The target, an archaeal UspA domain-containing protein: MEKSAFPNTLLIPTAGTLPAKERGQYLVEIARRLRARIYAVHVVEEGASPLKVADGEEALEVIKEYAEKAGIPVETYTLKGDIIKNLVEFAREKDVDLILVGSSEGRIIADWIRKDLVKTSPIPVAIVPYDFSLLL

The starting design, a 77-residue minibinder: MEDFEKEIKKLQELVYEKSDKETIKKQADKVLELIKKNKPESALGAVLRLNAAAMKNDDEELYKLMSKIFKEVEKNQ

This is the structural model for those sequences.
């Protein structure tokens, strides 16, 4: 029997600060409605510039702030290496039961990455439509 | 609620079994009407998993249909 306080464990991969600011509150609200905990993850590829690394770390802090304000348990992780391999391995290790990705998330979570993640992942990957308007 | 849970479960089975598109569409329309009418709070997780299944199947029409249902569930906020 699953615990009622945290019925779902979500992985939210983020490509950078802009997508995190545009979509992060919306994705966190989905987690809140699910009563889920969040693992927010950024994967640093080999050779990433210091600016790219810093942008990823800021993105995780943006998501963490949204989650904390919403009362959602959150942990953030920076991983290094192949994006798809790291996301799938992390999701398995943490018993993630759903990966949430925005439909128009930044260039790091581009259409080809989403297709490869969906095809490769044994964990369900939901592509949340970007054109939803969260009433601000 | 009991009607919604029965009908969403049927939709999940049809999608997971890769049933024909017309059968899935009819069941999806039924689920959509129940969401509009009853506004069930428990639907979000099931609908997100259906969205994921549509992407796994590389089925754009199915994804659009599941996304339509998701959009209706989101309005229930």
């Amino acid at each position: 029997m699953e615990k009622s306080a945290f019925p779902n464990t979500l992985l939210i991969p983020t490509a950078g600060t802009l997508p995190a600011k545009e979509r992060g509150q919306y994705l966190v609200e989905i987690a809140r409605r699910l009563r889920a905990r969040i693992y927010a993850v950024h994967v640093v590829e080999e050779g990433a510039s210091p600016l790219k690394v810093a942008d990823g770390e800021e993105a995780l802090e943006v998501i963490k702030e949204y989650a904390e304000k919403a009362g959602i348990p959150v942990e953030t992780y920076t991983l290094k290496g192949d994006i798809i391999k790291n996301l799938v391995e992390f999701a398995r290790e943490k018993d993630v039961d759903l990966i949430l990705v925005g439909s128009s998330e930044g260039r790091i979570i581009a259409d080809w990455i989403r297709k490869d993640l969906v095809k490769t992942s044994p964990i369900p990957v939901a592509i949340v439509p970007y054109d939803f308007s969260l009433l601000l | 609620m009991e009607d919604f849970e029965k009908e969403i479960k049927k939709l999940q089975e049809l999608v997971y079994e890769k049933s024909d598109k017309e059968t899935i569409k009819k069941q999806a329309d039924k689920v959509l009407e129940l969401i509009k009418k009853n506004k069930p709070e428990s639907a979000l997780g099931a609908v997100l998993r259906l969205n994921a299944a549509a992407m796994k199947n590389d089925d754009e029409e199915l994804y659009k249909l599941m996304s339509k249902i998701f959009k209706e569930v989101e309005k229930n906020q």

The site spans a largely nonpolar stretch of target strands (L98, L100 and V125 through V128), flanked by loop residues such as F6, P124 and P129. Helices contribute Y26, I30, R33 and L34 on one side and V118 and K119 on the other. The binder meets this surface mainly with its third and fourth helices.

All structures and binding outcomes here come from computation, and none has been measured. Each mutant is compared with the parent sequence, meaning the best design so far.

## Mutant 1: L48I/E74K

Binder L48, in helix 3, packs against target L98 and A126, while E74, in helix 4, lies against target Y26 and hydrogen-bonds to it. What does L48I/E74K do?

Prediction: Binding is far weaker, and no reliable pose emerges. Isoleucine's branching near the backbone may fit poorly, or lysine may be repelled by target R33. The pair cannot be separated, and neither is kept.

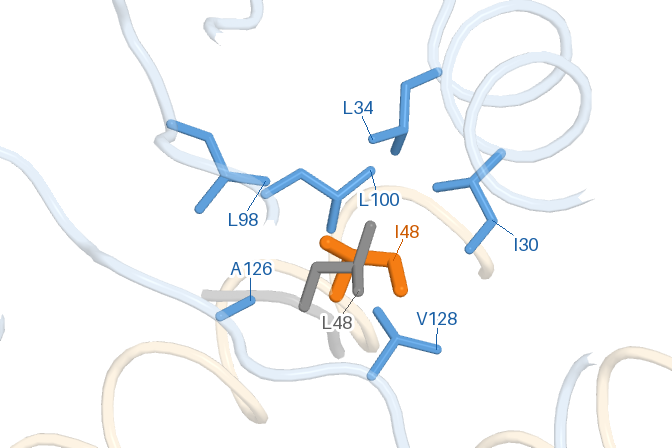
L48I beside target L34, L98 and A126, with the old side chain gray, the new one orange and target residues blue. These views use one predicted model apiece and draw its polar contacts as dashes; the discussion ignores those that don't recur across predictions.

## Mutant 2: R49I/E74M

Binder R49, in helix 3, hydrogen-bonds to target N8 and the D97 backbone, and E74 bonds to target Y26. How does R49I/E74M, which makes both nonpolar, fare?

Prediction: It ranks higher and becomes the parent sequence. I49 packs against target P124. M74 reaches target I30, R33 and L135, and its backbone hydrogen-bonds to R33. Burying nonpolar surface plausibly outweighs the lost bonds, though the credit belongs to the pair.

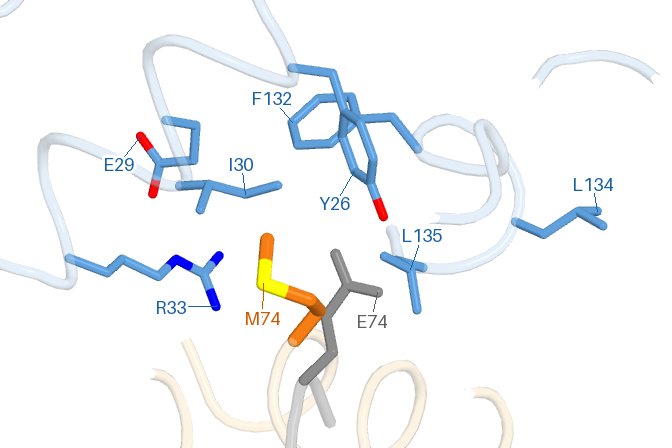
E74M among target Y26, I30, R33 and L135.

## Mutant 3: A52K

Binder A52, in helix 3, sits against target P124, V125 and A126. What follows from A52K?

Prediction: The substitution is severely damaging, leaving no dependable pose, and is dropped. Where a methyl group lies this close to the strand, a long, charged side chain probably has no room.

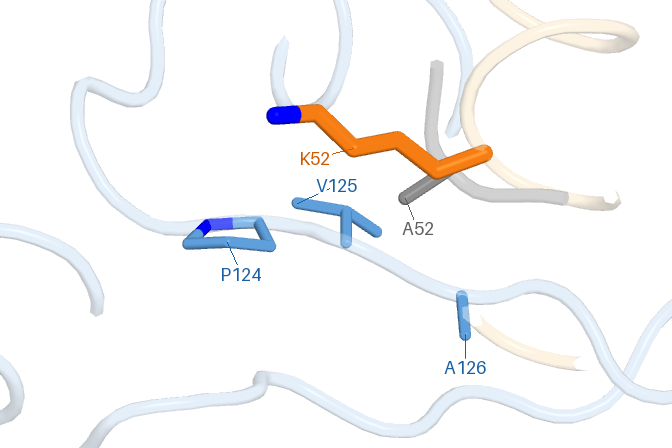
A52K beside target P124, V125 and A126.

## Mutant 4: N51V/K56F

In binder helix 3, N51 touches target A126 and hydrogen-bonds to the I127 backbone. K56 rests on target V118 and bonds to the backbone of V118, K119 and S121. How does N51V/K56F compare?

Prediction: It ranks far lower, with no trustworthy placement, so the parent sequence stays. Phenylalanine may crowd the target backbone, or valine may suit the helix poorly; either could be responsible.

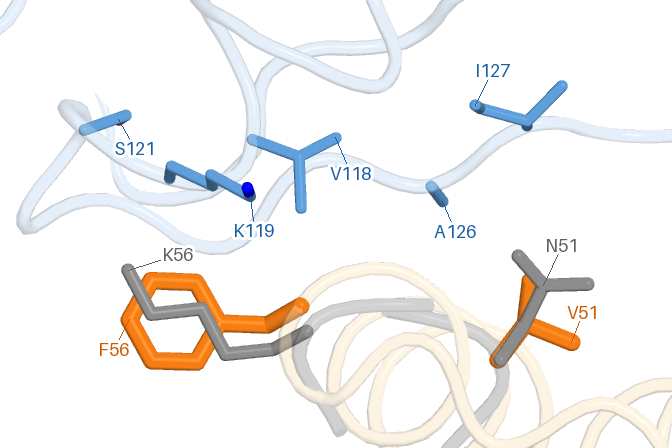
N51V/K56F laid onto the parent's pose, near target V118, K119, S121, A126 and I127.

## Mutant 5: L44V/V73W

Binder L44, in helix 3, packs on target R33 and L34, whereas V73, in helix 4, only grazes R33. What is the effect of L44V/V73W?

Prediction: This is expected to be a weaker binder and is set aside. V44 keeps target L34 but loses R33, which W73 now lies against, and binder K56 stops packing on target V118. The tryptophan may not repay what the shorter valine gives up.

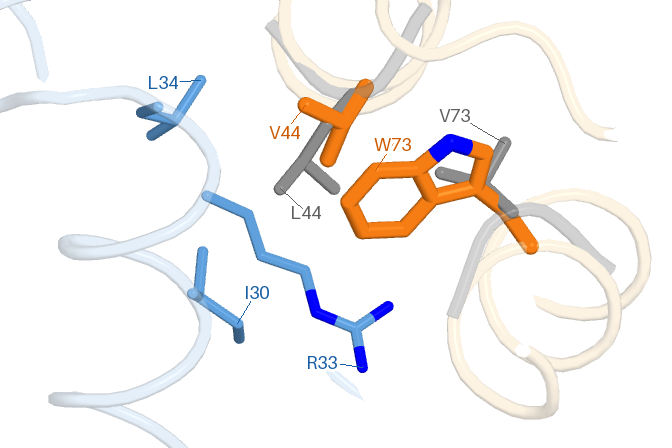
L44V/V73W beside target I30, R33 and L34.

## Mutant 6: Q12I/K56S

Binder Q12, in helix 1, brushes target A5, and K56 bonds to the backbone of target V118, K119 and S121. What happens with Q12I/K56S?

Prediction: Binding is about the same, and the parent sequence stands. I12 makes no lasting contact, and S56 only skims target V118. The lysine's hydrogen bonds seem dispensable, perhaps because water can serve that backbone equally well.

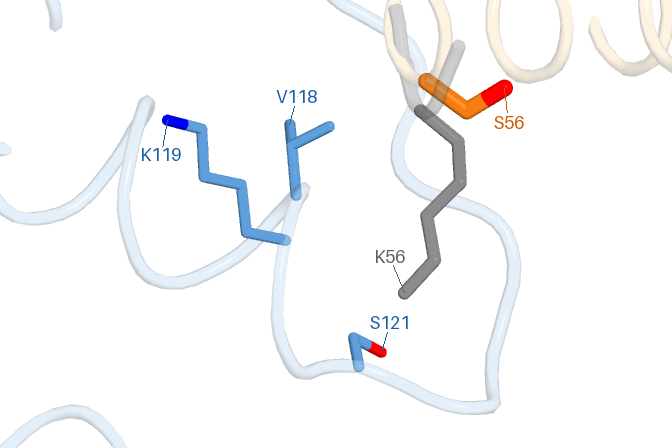
K56S near target V118, K119 and S121.

## Mutant 7: L48E/S67D

Binder L48 now packs against target L34, L98 and A126, while S67, in helix 4, just reaches target P129. How does the more acidic L48E/S67D fare?

Prediction: Binding is much weaker, no convincing pose is found, and the mutant is discarded. Burying a glutamate among nonpolar residues is a likely cost, although D67 may contribute.

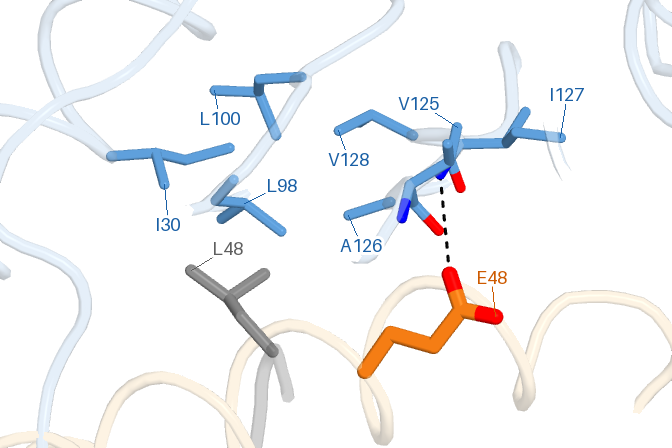
L48E facing target L98, L100, A126 and V128.

## Mutant 8: F70Y

Binder F70, in helix 4, nestles among target Y26, I30, V128 and P129. What does the added hydroxyl of F70Y do?

Prediction: It is tolerated without clear gain, so F70 stays. Y70 hydrogen-bonds to target Y26 and still packs on I30, V128 and P129. The new bond may merely offset the cost of taking the hydroxyl out of water.

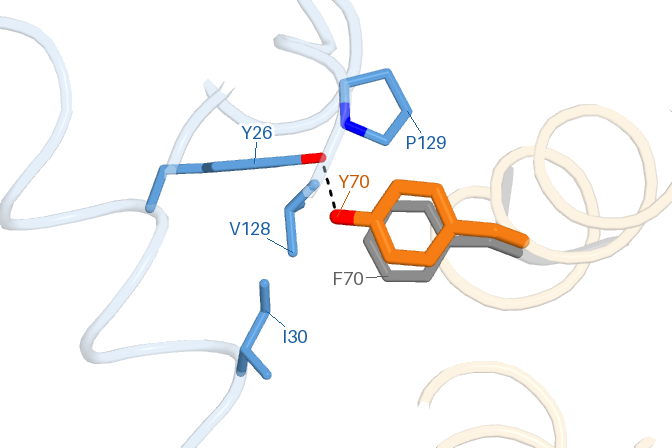
F70Y among target Y26, I30, V128 and P129.

## Mutant 9: L48G

Binder L48 covers target L34, L98 and A126. What happens when L48G removes its side chain?

Prediction: The mutant ranks lower and is not kept. G48 hardly reaches target L98 and A126, and binder S42 loses target F6. This lone substitution suggests that leucine usefully fills the space, though glycine may also loosen the helix.

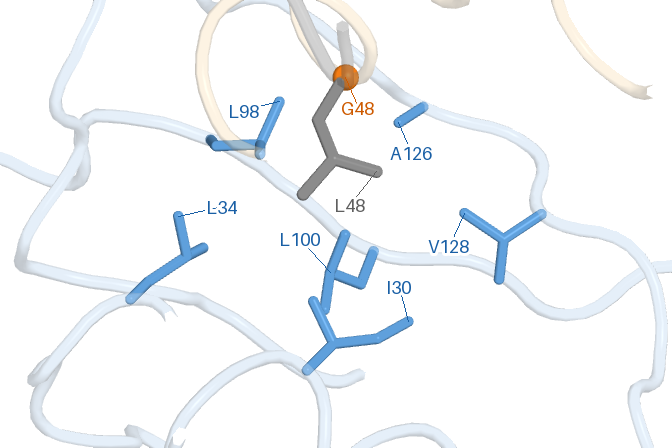
L48G opposite target L34, L98 and A126.

## Mutant 10: L44W/L48Q

Binder L44 rests on target R33 and L34, and one turn along, L48 meets target L34, L98 and A126. How does L44W/L48Q compare?

Prediction: A far weaker binder is expected, with no settled pose, and both leucines remain. Glutamine would bring a polar group onto a nonpolar patch, and tryptophan may be too bulky beside it.

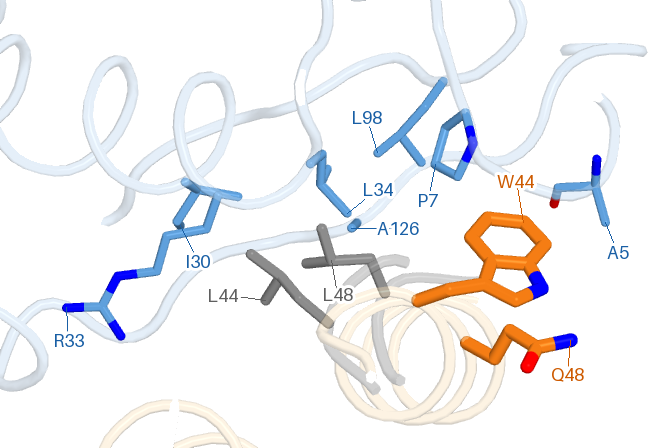
L44W/L48Q near target R33, L34, L98 and A126.

## Mutant 11: Y16W/V73I

Binder Y16, in helix 1, has no persistent target contact, and V73 lightly touches target R33. What comes of enlarging both with Y16W/V73I?

Prediction: The ranking is essentially unchanged, as is the parent sequence. W16 stays off the target. I73 bonds to target R33 through its backbone, which needs no particular side chain, so both positions look peripheral.

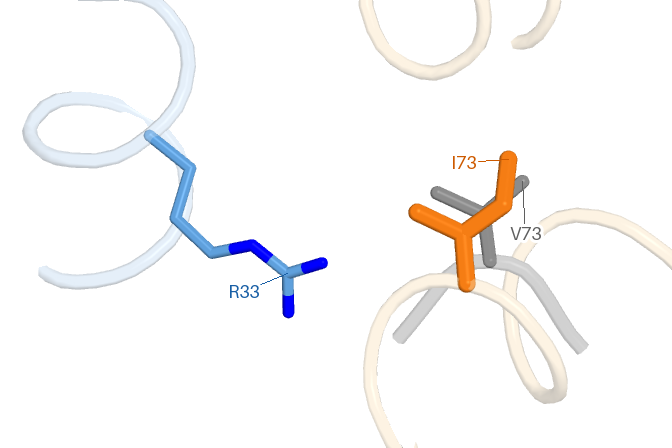
V73I beside target R33.

## Mutant 12: F70W

The ring of binder F70 contacts target Y26, I30, V128 and P129. How does the larger ring of F70W fare?

Prediction: Binding is comparable, and the substitution is not adopted. W70 leaves target Y26 and adds I127 and F132, while binder Y63 stops packing on target I127. There seems to be room, but gains and losses may cancel.

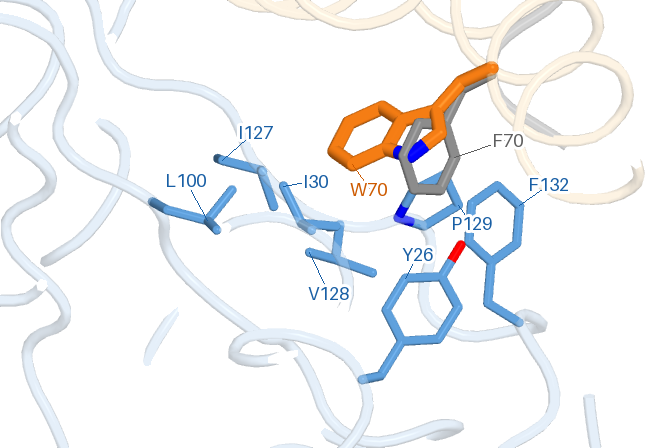
F70W among target I30, I127, V128, P129 and F132.

## Mutant 13: I49Q/F70H

Binder I49 packs on target P124, and F70 sits between target Y26, I30, V128 and P129. What does the more polar I49Q/F70H do?

Prediction: The pair is tolerated, ranking level with the parent sequence, which is retained. Q49 loses target P124 and only brushes P7. H70 hydrogen-bonds to target Y26 and keeps the other packing, suggesting that a flat ring suffices here and that isoleucine is not essential at 49.

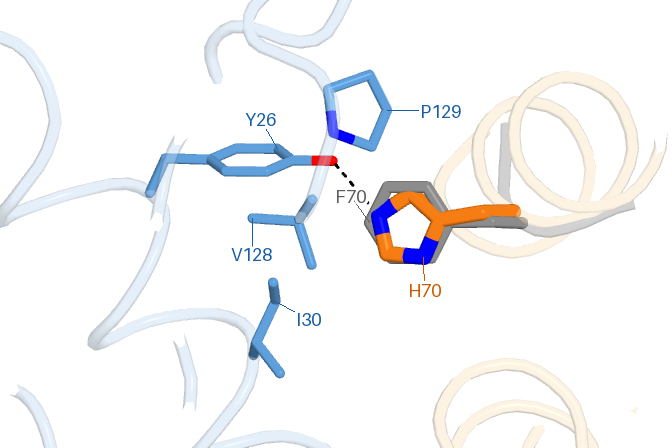
F70H among target Y26, I30, V128 and P129.

## Mutant 14: A52E/S67V

Binder A52 lies against target P124, V125 and A126, and S67 grazes target P129. What is the outcome of A52E/S67V?

Prediction: It ranks much lower and is rejected. V67 packs on target P129, but E52 loses A126, and binder I49, M55 and K56 give up contacts with target P124 or V118. As with A52K, a larger, charged residue probably pushes helix 3 away, although S67V is not tested alone.

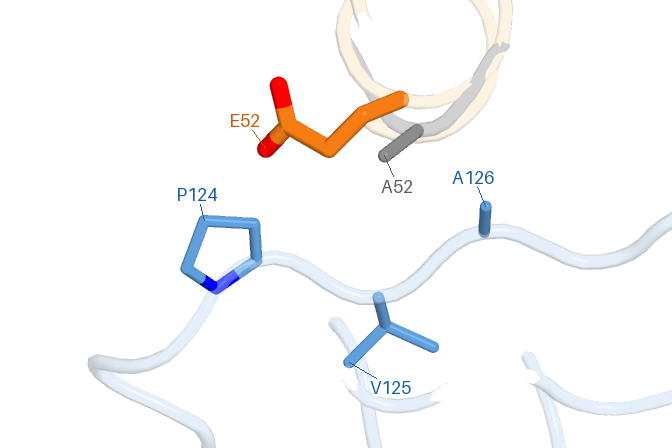
A52E against target P124, V125 and A126.

## Mutant 15: E7N/N51I

Binder E7, in helix 1, has no stable target contact, while N51 touches target A126 and bonds to the I127 backbone. How does E7N/N51I fare?

Prediction: Binding is stronger, and this becomes the parent sequence. N7 stays clear of the target, and I51 packs on A126 without the hydrogen bond. Binder Y16 and M74 gain target M1 and L134, respectively. Nonpolar packing at 51 is a plausible cause, but it is not isolated. The result also casts suspicion on K56F in mutant 4, since valine resembles isoleucine.

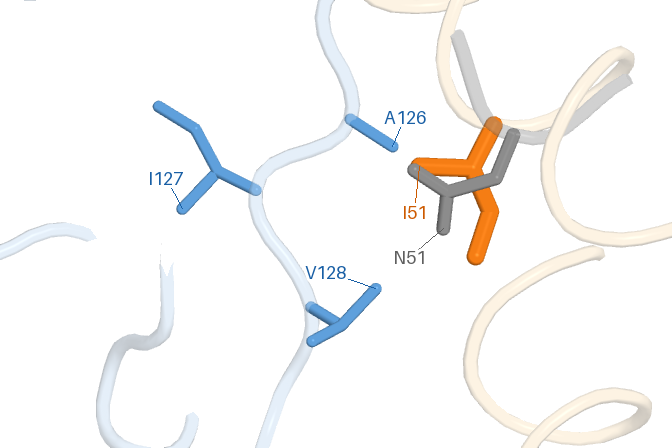
N51I beside target A126, I127 and V128.

## Mutant 16: F70D

Binder F70 still packs against target Y26, I30, V128 and P129. What does F70D do?

Prediction: It is heavily damaging and is not carried forward. The binder shifts, and D70 makes only glancing contact with target L134. Unlike the rings tried here, a short, charged side chain probably cannot cover this nonpolar surface.

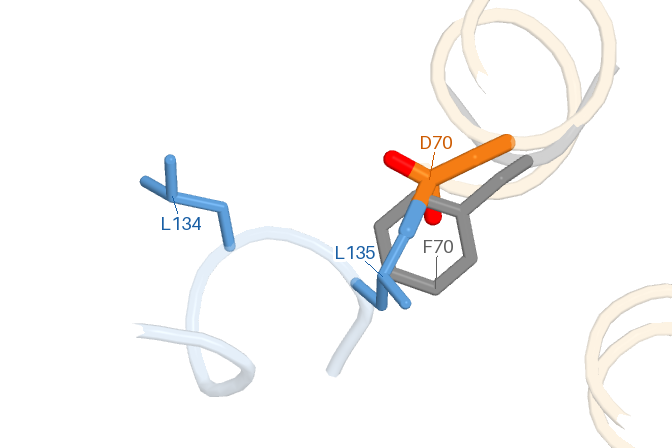
F70D near target L134 and L135, with the previous binder laid onto the mutant's pose.

## Mutant 17: M55L/M74Q

Binder M55, in helix 3, contacts target V118, A126 and I127. M74 packs on target Y26, I30, R33 and L134, with a backbone bond to R33. How does M55L/M74Q compare?

Prediction: A weaker binder is expected, so the parent sequence holds. The pose moves, L55 loses target V118, and Q74 retains only target L134. Glutamine may suit this patch less well than methionine, but either substitution could drive the loss.

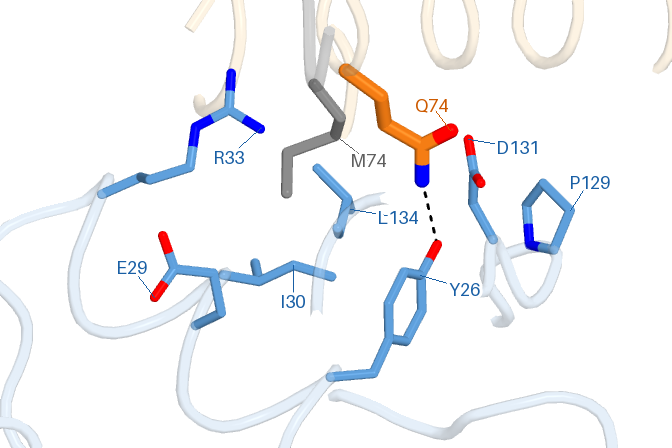
M74Q near target Y26, I30, R33 and L134.

## Mutant 18: M55N

Binder M55 lies across target V118, A126 and I127. What happens with the shorter, polar side chain of M55N?

Prediction: The substitution is advantageous and is kept. N55 still packs on target V118 and I127, and it hydrogen-bonds to the I127 backbone. Binder I49 gains target F6, and I51 gains target P129. The amide plausibly supplies the partner that this strand lost with N51I.

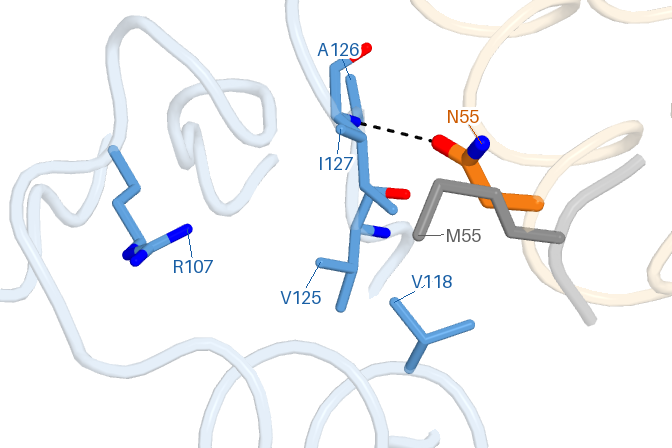
M55N beside target V118, A126 and I127.

## What this target wants

Mutant 18 is the best design overall. It carries E7N/R49I/N51I/M55N/E74M, ranks far higher than the starting design and has a confidently predicted interface.

Final sequence: MEDFEKNIKKLQELVYEKSDKETIKKQADKVLELIKKNKPESALGAVLILIAAANKNDDEELYKLMSKIFKEVMKNQ

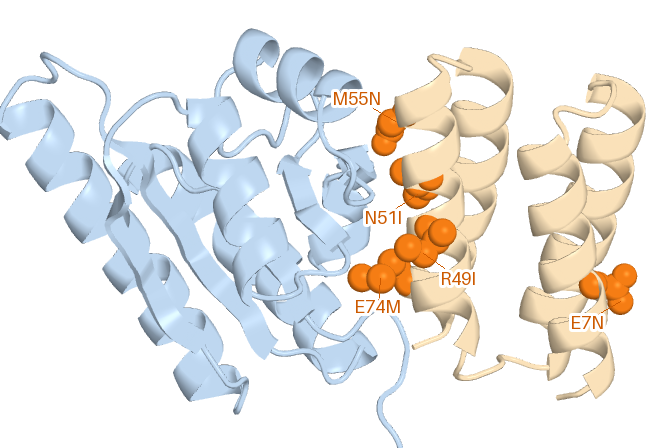
The whole final complex, with the target pale blue, the binder pale orange and side chains changed from the start as orange spheres.

The predictions favor a close, mostly nonpolar fit along binder helix 3: L44 on target R33 and L34, L48 on target L34 and L98, and a small alanine at 52 against target P124 through A126. Isoleucines at 49 and 51 extend this packing, though each arrived with another substitution and glutamine appears acceptable at 49. At 55 they favor asparagine, which both packs and bonds to the target I127 backbone.

In binder helix 4, position 70 calls for an aromatic ring against target I30, V128 and P129, with phenylalanine, tyrosine, tryptophan and histidine all ranking similarly. Methionine at 74, on target I30 and R33, is favored on the evidence of paired substitutions. Y63 also bonds to the target I127 backbone, but is never varied. Binder positions 12, 16 and 73 look permissive, and 56 accepts serine.

The predictions argue against long, charged side chains at 52, aspartate at 70 and glycine at 48. Every other replacement of L48 also ranks far lower, though always in a pair, so leucine is the safest choice there.